The surface this binder covers is a patch of helices and loops where greasy side chains sit among positively charged ones. It belongs to a pyridoxal phosphate homeostasis protein from an animal (Eumetazoa), and the chain shown may be only one domain of it. The binder is a nanobody, a single antibody domain that grips mainly through three variable loops, CDR1 to CDR3. Every structure and every binding outcome described here was computed, not measured at the bench.

Target sequence: MWKAGSMSAELGIGFALRAVNERVQQAVARRPRELPAIQPRLVAVSKTKPADMVIEAYNHGQRIFGENYVRVLFQTALILSSCPEIKWHFIGHLQKQNVNKLMAVPNLFMLETVDSMKLADKVNSSWQKKGSPERLKVMVQVNTSGEESKHGLLPSETVAMVEHVKAKCPSLEFVGLMTIGSFGHDLSQGPNPDFQVLVSLREELCQKLHIPVDQVELSMGMSVDFQHAIEVGSTNVRIGSTIFGERDYSKKAALDKPTAELKAPVEMAQAH
Starting binder sequence: EVQLVESGGGLVQAGGSLRLSCVASGIIVEDNIMAWYRQPPGNERDWVATIWEDLTGYADSVKGRFTVSRDNAKNTLYLQMNSLEPEDTATYYCWDGDDMIWGQGTLVTVSS

Backbone model:
């Protein structure tokens, strides 16, 4: 039996992308028809991978990529002039001092990690000053697991946050909700509770703010659980290692000089 | 106050060359994300090129023909434009990405 993820990546990025896209479509076919009929977006999470791997994925048709660090995203976006149709998602934690640098990234398409009104206001102001004719697409990040080490709003804060973005941030376009969720949920115990929280929160949000449910995306699901996420309502999945393989520690000169803590712990915490 | 002043635009025949300059004050060009954008007549502003630290990047439409550079002693950003085409006709803007500040623009017209 073909093993998902690690086997696909060992046979090359093109093969891995075809395999993942097929599995996405299989999950769409199993999705209950009561859920909105939205074609899920596949975000290929490149993280610390070299730009040539992003180019390879692009040459196999992938257009949407995700990055966790502003500096890495900038480096990769500048190198990739040969990939003019790239749509970048920023999926890492964004601190206010990095907002302007993120807004400067060519082909920035979506910020998935708005987690405070102060951040939303800074992003709105920065995008307005850039003068783009289109609003920046944003998602509101929710901490659905309750883990204090995770970023994101409490579910109880989310409706107010979305209301703030829609009323006070005219340069931003609210697109949906995002969660990372807790690691390692065992599906034999039932549906992922983090995903159920996000689905319920969308229903509450849409009812309170009078938004059609099919206009609110859900960004949830990663390499180990994206098919389940789609089956329960995800419209945006963030897949890294299944496409690009595991991080290659043999190419790092030494482990005795780990690159700043920004690279190691945040990358492991933000994406799987 | 951050100010960016572009110069060097003008009329040029297709196949020709121009060099645009952007003199900056209130920032250090070497330290900042600096970029060129252009706005063709009646169209939206398009990214052209960015320089940040030791990295440069170019829009696909200008790659191989345009070169972004800087002179740190003069605190000046440059755009060297070669093999100009009529489609390059636009107002060109210097941009400081760290502060989100635009220059006033300089018009480049490329005639056939």

Residues are numbered sequentially along each chain, not by an antibody scheme. On the target, F74, L78, M103 and A104 supplied greasy surface, while R71, K101, K129 and K130 supplied positive charge. In the starting model, the binder's I33 (CDR1) lay against target F74, K101 and A104. From CDR2, T50 met F74 and L78, W52 covered R71 and F74, E53 formed a salt bridge with R71, and L55 rested on Q75. From CDR3, W95 met A104 and K130, and M100 reached N100, M103, K129 and K130. D98 hydrogen-bonded to N100 through its backbone and paired its charge with K101. The side chain of W102, in the framework, hydrogen-bonded to the backbone of K129 and K130. This was the first working design, the one each candidate had to beat.

Put simply, G57->I + G97->T + D98->E + M100->L was predicted to make this binder stick to the target far less tightly. G57 had lain lightly against target L78 and G97 against N100, while D98 and M100 held the contacts described above. The model settled on no reliable placement for the candidate, so there were no new contacts to read. One possible cost was the bulk added at the two glycines, but four changes came together and none can be singled out. The working design stayed as it was.

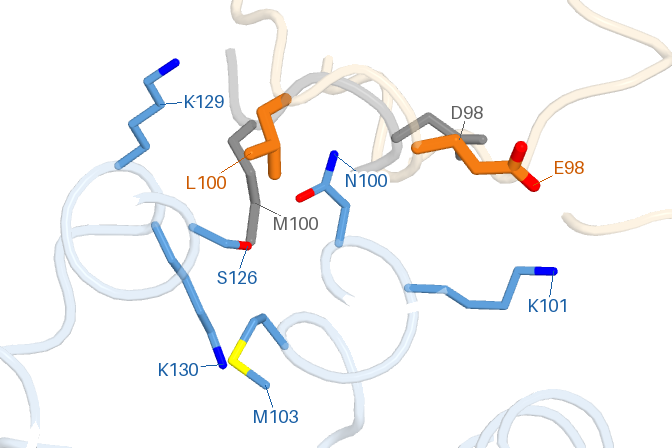
Close-up of M100->L and D98->E, with the old side chain gray, the new one orange, and target residues N100, K101, M103, S126, K129 and K130 blue. Only one of the repeated predictions is pictured each time, with dashes for its possible hydrogen bonds; the description keeps to bonds found in a majority of the models.

The complex formed by the target and the binder bearing T50->D + G57->F + Y58->R + D98->Y was likely much looser than with the working design. T50 had sat against target F74 and L78, G57 and Y58 had brushed L78, and D98 had held N100 and K101. Again no dependable pose emerged. D50 would have put a charge beside greasy F74 and L78, a plausible penalty, though the set hides each change's share. The working design was kept.

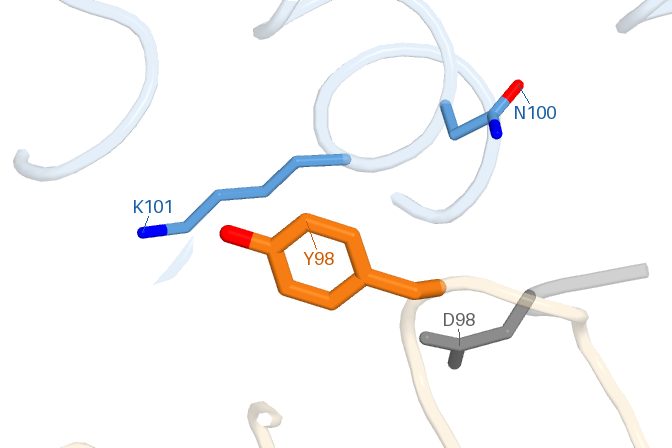
Close-up of D98->Y, with target residues N100 and K101.

For the T56->S variant, the interface with the target was predicted to bind better. This CDR2 residue made only a slight contact with target L78, before and after. Elsewhere, the salt bridge between the binder's D98 and target K101 dropped out of the model, which would not by itself suggest a gain. The contacts leave the improvement unexplained. S56 was carried forward in the new working design.

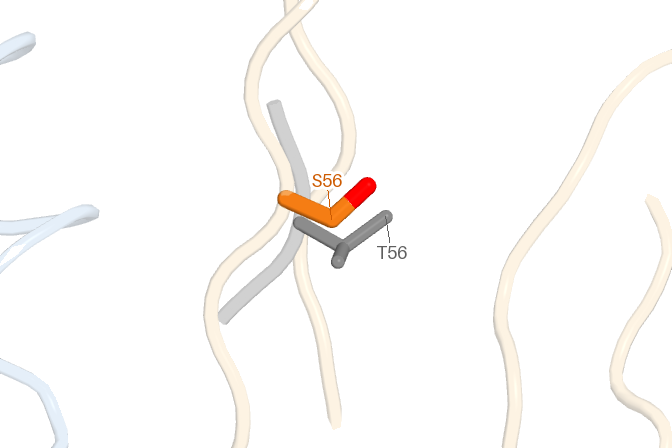
Close-up of T56->S, with no target residue near enough to be drawn.

For the binder carrying I33->M + G57->Q, the association with the target was predicted to be strongly disfavored relative to the working design. I33 had lain against target F74, K101 and A104, and G57 had grazed L78 and S81. No trustworthy pose came out for the pair. Both new side chains were longer, and the space may not have suited them, but the two were not tested apart. The working design did not change.

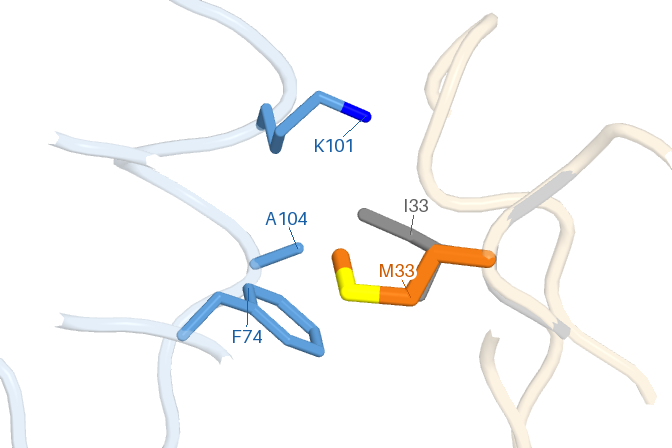
Close-up of I33->M, laid onto the earlier design's pose, with target residues F74, K101 and A104.

Upon I33->Y + E53->Q + G57->I + D99->A, the complex with the target was predicted to form far less readily. Besides the contacts of I33 and G57, this set altered E53, which had been paired with target R71, and D99, which had lightly met N100. The binding pose could not be placed with confidence. Q53 is neutral, so it could no longer offer R71 a negative charge; that may have been one loss among several. The working design stood.

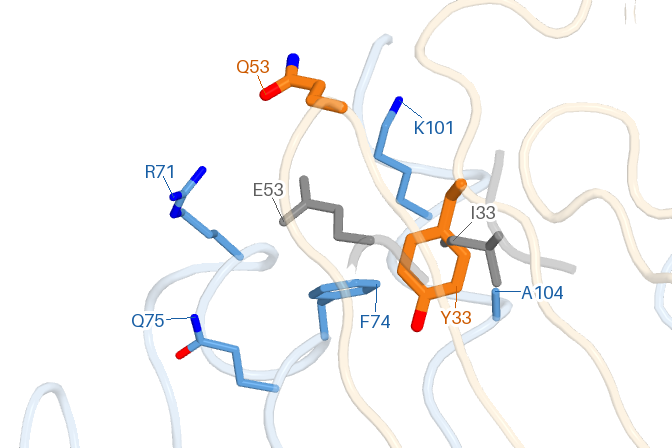
Close-up of I33->Y and E53->Q, with target residues R71, F74, Q75, K101 and A104.

Our model suggested that T50->I does not affect recognition of the target. I50 kept T50's contacts with target F74 and L78 and added P106, as might be expected of a greasier side chain. Around it, the binder's D54 gained a salt bridge with R71, while W52 let go of Q75 and L78 and W95 let go of K130. These gains and losses may have roughly balanced. The change was not carried forward.

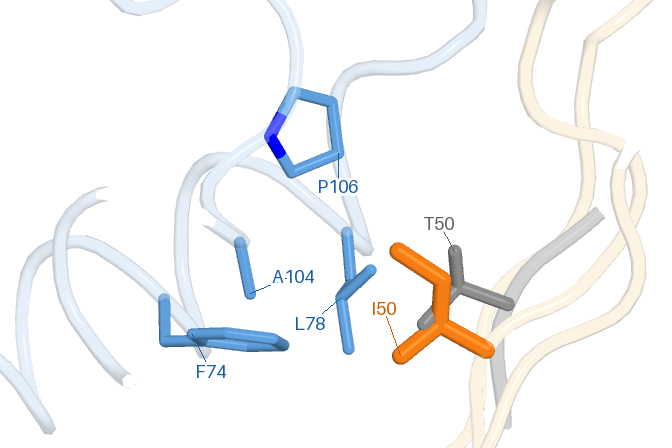
Close-up of T50->I, with target residues F74, L78, A104 and P106.

Put simply, T50->N + E53->D + S56->D + G97->M was predicted to make this binder stick to the target far less tightly. The original residues had contacted F74 and L78 (T50), R71 (E53), L78 (S56) and N100 (G97) on the target. The model gave no pose worth trusting. D56 would have set a charge near greasy L78, a possible drawback, but the blame cannot be divided among the four. The working design was retained.

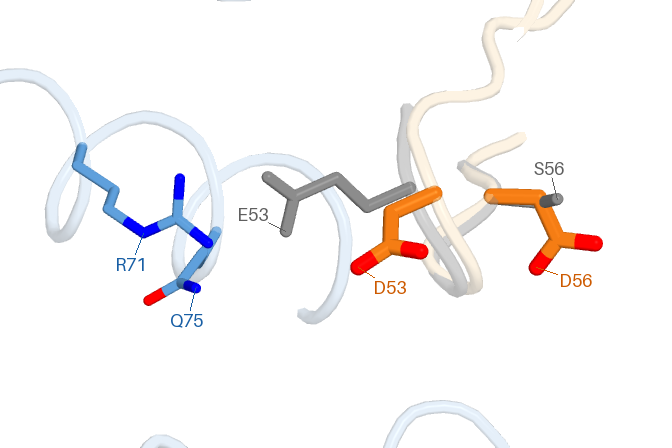
Close-up of E53->D and S56->D, laid onto the earlier design's pose, with target residues R71 and Q75.

The complex formed by the target and the binder bearing I33->F + L55->Y + S56->V + D98->L was likely much looser than with the working design. I33 had covered target F74, K101 and A104, L55 had rested on Q75, S56 had grazed L78, and D98 had hydrogen-bonded to N100 through its backbone. No firm pose was found. L98 also removed a negative charge from the neighborhood of K101, which may have hurt, though four changes were mixed here. The working design remained.

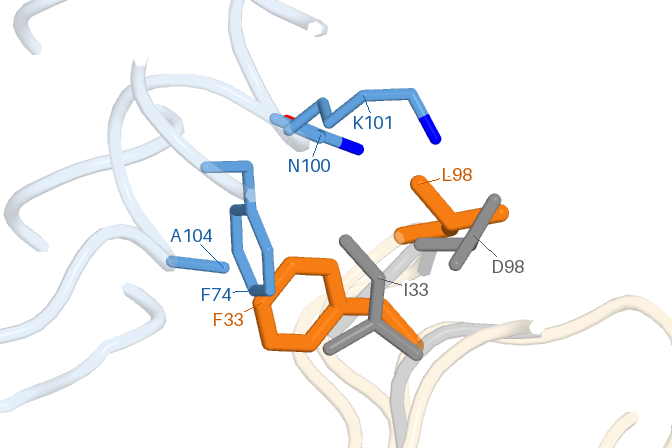
Close-up of I33->F and D98->L, laid onto the earlier design's pose, with target residues F74, N100, K101 and A104.

For the I33->L + L55->I variant, the interface with the target was predicted to bind far worse. Here the pose was readable. L33 kept target F74 and K101 but lost A104, while I55 kept Q75 and added R71. D54 also gained its salt bridge with R71, yet T50 lost F74. So mixed a tally does not account for so large a drop, nor does it say which change mattered. Neither was kept.

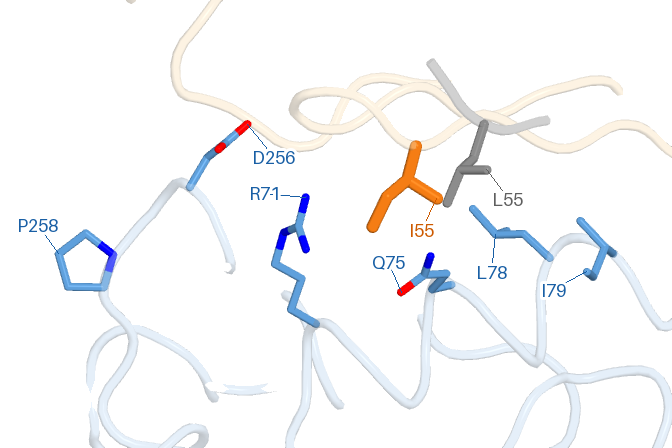
Close-up of L55->I, with target residues R71, Q75, L78, I79, D256 and P258.

For the binder carrying I33->V, the association with the target was predicted to be on par with the working design. V33 held on to target F74 and K101 and gave up A104, while D98 regained its salt bridge with K101. Valine is slightly smaller than isoleucine but just as greasy, which probably explains why so little changed. The working design kept I33.

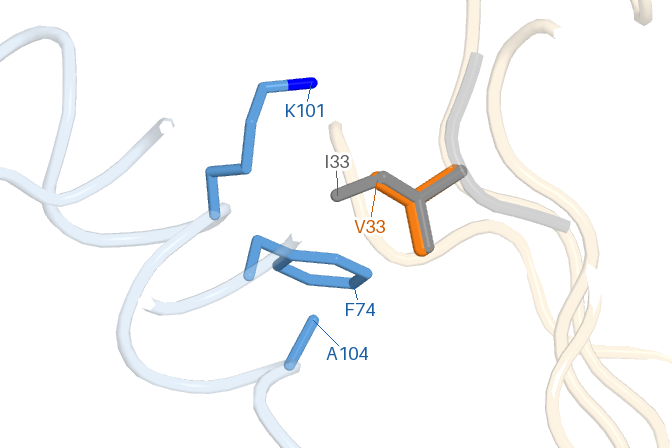
Close-up of I33->V, with target residues F74, K101 and A104.

Upon I28->D + V29->I + E53->D + D99->N, the complex with the target was predicted to form far less readily. Positions 28 and 29, in CDR1, had no steady target contact before or after. D53 preserved the salt bridge with target R71, D54 added another, and N99 still lightly met N100. The contacts therefore do not explain the large loss, and no single change can be blamed. The working design held.

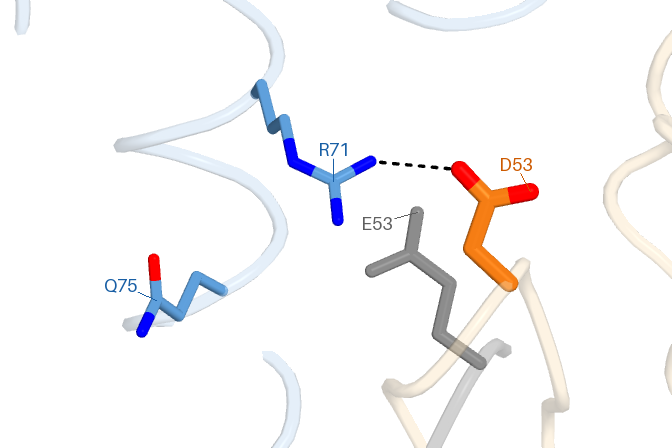
Close-up of E53->D, with target residues R71 and Q75.

Our model suggested that G97->S greatly hinders recognition of the target. S97 actually gained a backbone hydrogen bond to target N100, where G97 had made only a light contact, but I33 lost A104. Because this change was made alone, the drop belongs to it. Glycine has no side chain, and even serine's small one may have been too much here. G97 stayed.

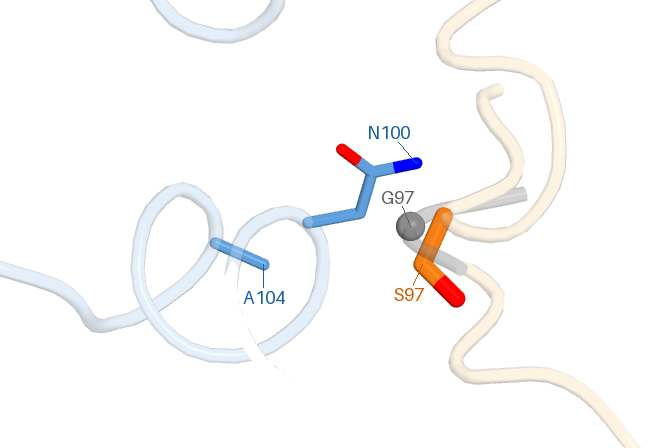
Close-up of G97->S, with target residues N100 and A104.

Put simply, I28->N was predicted to make this binder stick to the target just as before. Neither the greasy I28 nor the polar N28 had a steady contact with the target, so a change of polarity there probably had little to act on. The working design kept I28.

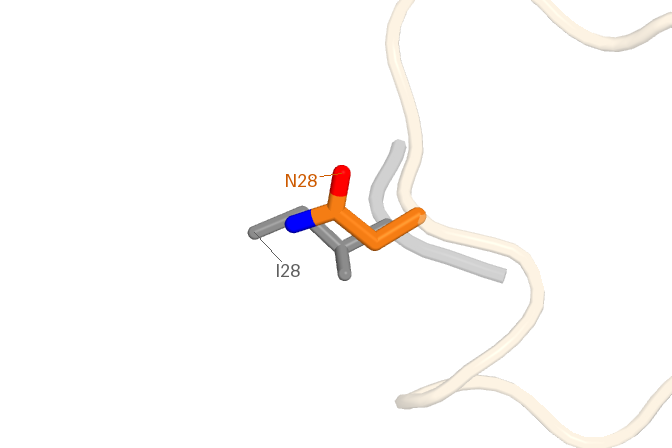
Close-up of I28->N, with no target residue near enough to be drawn.

The complex formed by the target and the binder bearing I28->T + I33->V + T50->I + D99->N was likely tighter than with the working design. T28 still had no steady contact, V33 kept target F74 and K101 without A104, I50 added P106 to F74 and L78, and N99 still grazed N100. D54 also paired with R71. I33->V and T50->I had each looked neutral alone, so the gain may have come from the combination or from the other two changes. All four were carried forward.

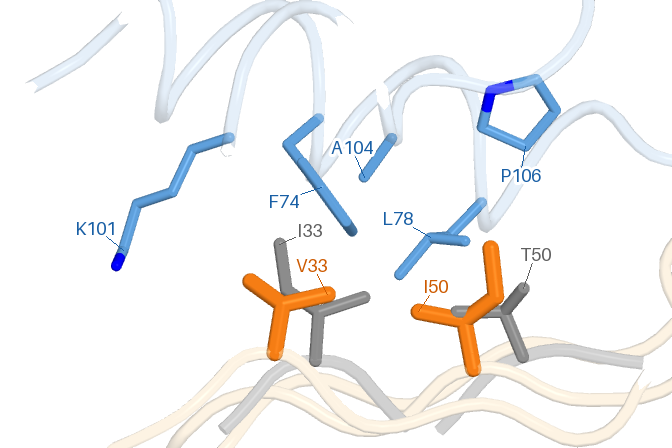
Close-up of I33->V and T50->I, with target residues F74, L78, K101, A104 and P106.

For the N99->W variant, the interface with the target was predicted to bind worse. N99 had made a light contact with target N100, and W99 made no steady one. The bulky aromatic ring may simply have fitted poorly in this spot. The working design kept N99.

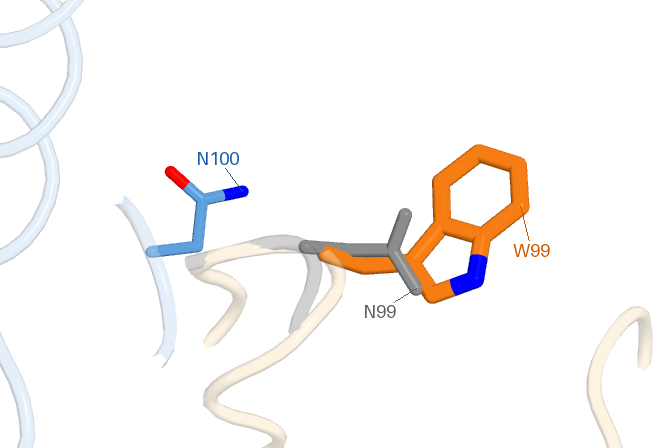
Close-up of N99->W, with target residue N100.

For the binder carrying G57->T, the association with the target was predicted to be disfavored relative to the working design. T57 made a fuller contact with target L78 than G57 had, but D54 lost its salt bridge with R71 and W47 let go of L78 and S81. The added side chain may have cost more than its own contact returned. G57 stayed.

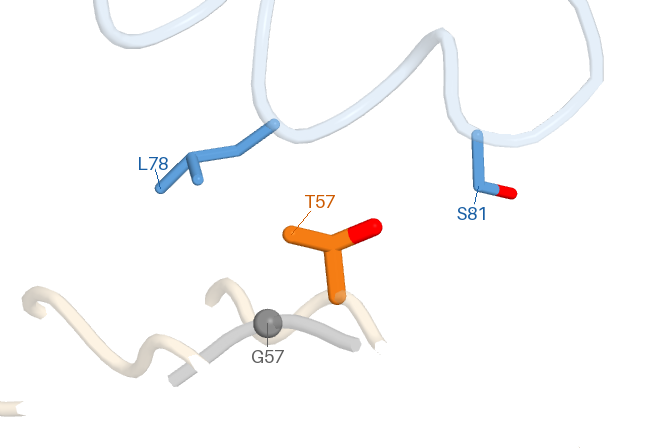
Close-up of G57->T, with target residues L78 and S81.

Upon S56->I + Y58->L, the complex with the target was predicted to form more readily. I56 still only grazed target L78, and L58 kept the backbone hydrogen bond to S81 that Y58 had made. That bond does not depend on the side chain, which may be why the swap at 58 was tolerated. The contacts do not show where the gain came from, and the two changes were not separated. Both were carried forward.

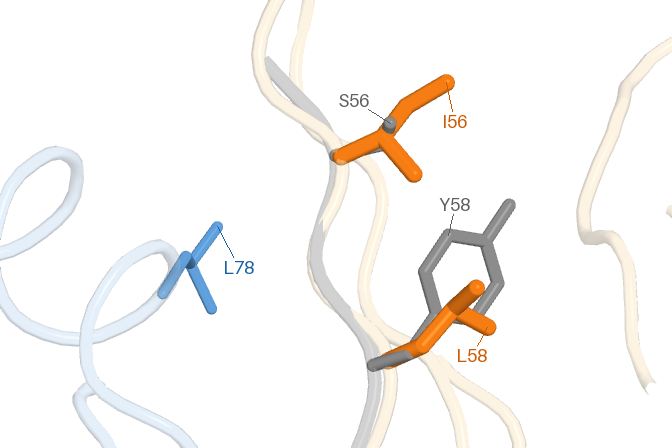
Close-up of Y58->L and S56->I, with target residue L78.

This last working design was the best overall, predicted to bind far better than the starting binder. It differed from the start by I28->T, I33->V, T50->I, T56->I, Y58->L and D99->N.

Final binder sequence: EVQLVESGGGLVQAGGSLRLSCVASGITVEDNVMAWYRQPPGNERDWVAIIWEDLIGLADSVKGRFTVSRDNAKNTLYLQMNSLEPEDTATYYCWDGDNMIWGQGTLVTVSS

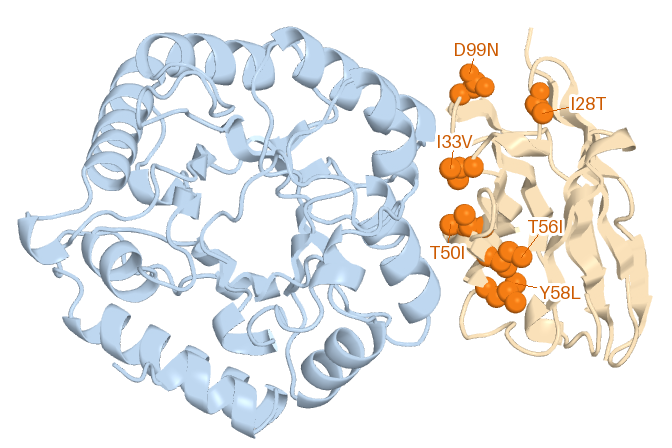
The whole final complex, with the target pale blue, the binder pale orange, and the side chains that differ from the start shown as orange spheres.

Taken together, the predictions favored a binder that matched greasy surface with greasy side chains and positive charge with negative. At 33, facing F74 and K101, a compact greasy residue served: valine held its own, while leucine, methionine, phenylalanine and tyrosine appeared only in losing sets. At 50, near F74, L78 and P106, isoleucine was accepted, whereas aspartate and asparagine appeared only in losing sets.

In the final model, E53 and D54 both paired with R71, and D98 paired with K101 while its backbone held N100. Keeping these acids looks prudent, although replacements at 53 and 98 were tried only alongside other changes, and 54 was never varied. W52, W95, M100 and W102 completed the interface; of these only M100 was altered, in one losing set.

The clearest warnings concerned glycine. Serine at 97 and threonine at 57 each hurt when tried alone, and every larger residue tried at either position sat in a losing candidate. Tryptophan at 99 is also best avoided, while asparagine there was compatible with the best design. Position 28, which lacked steady contact, tolerated asparagine and threonine. Positions 56 and 58 accepted isoleucine and leucine together, but why that pair helped remains open.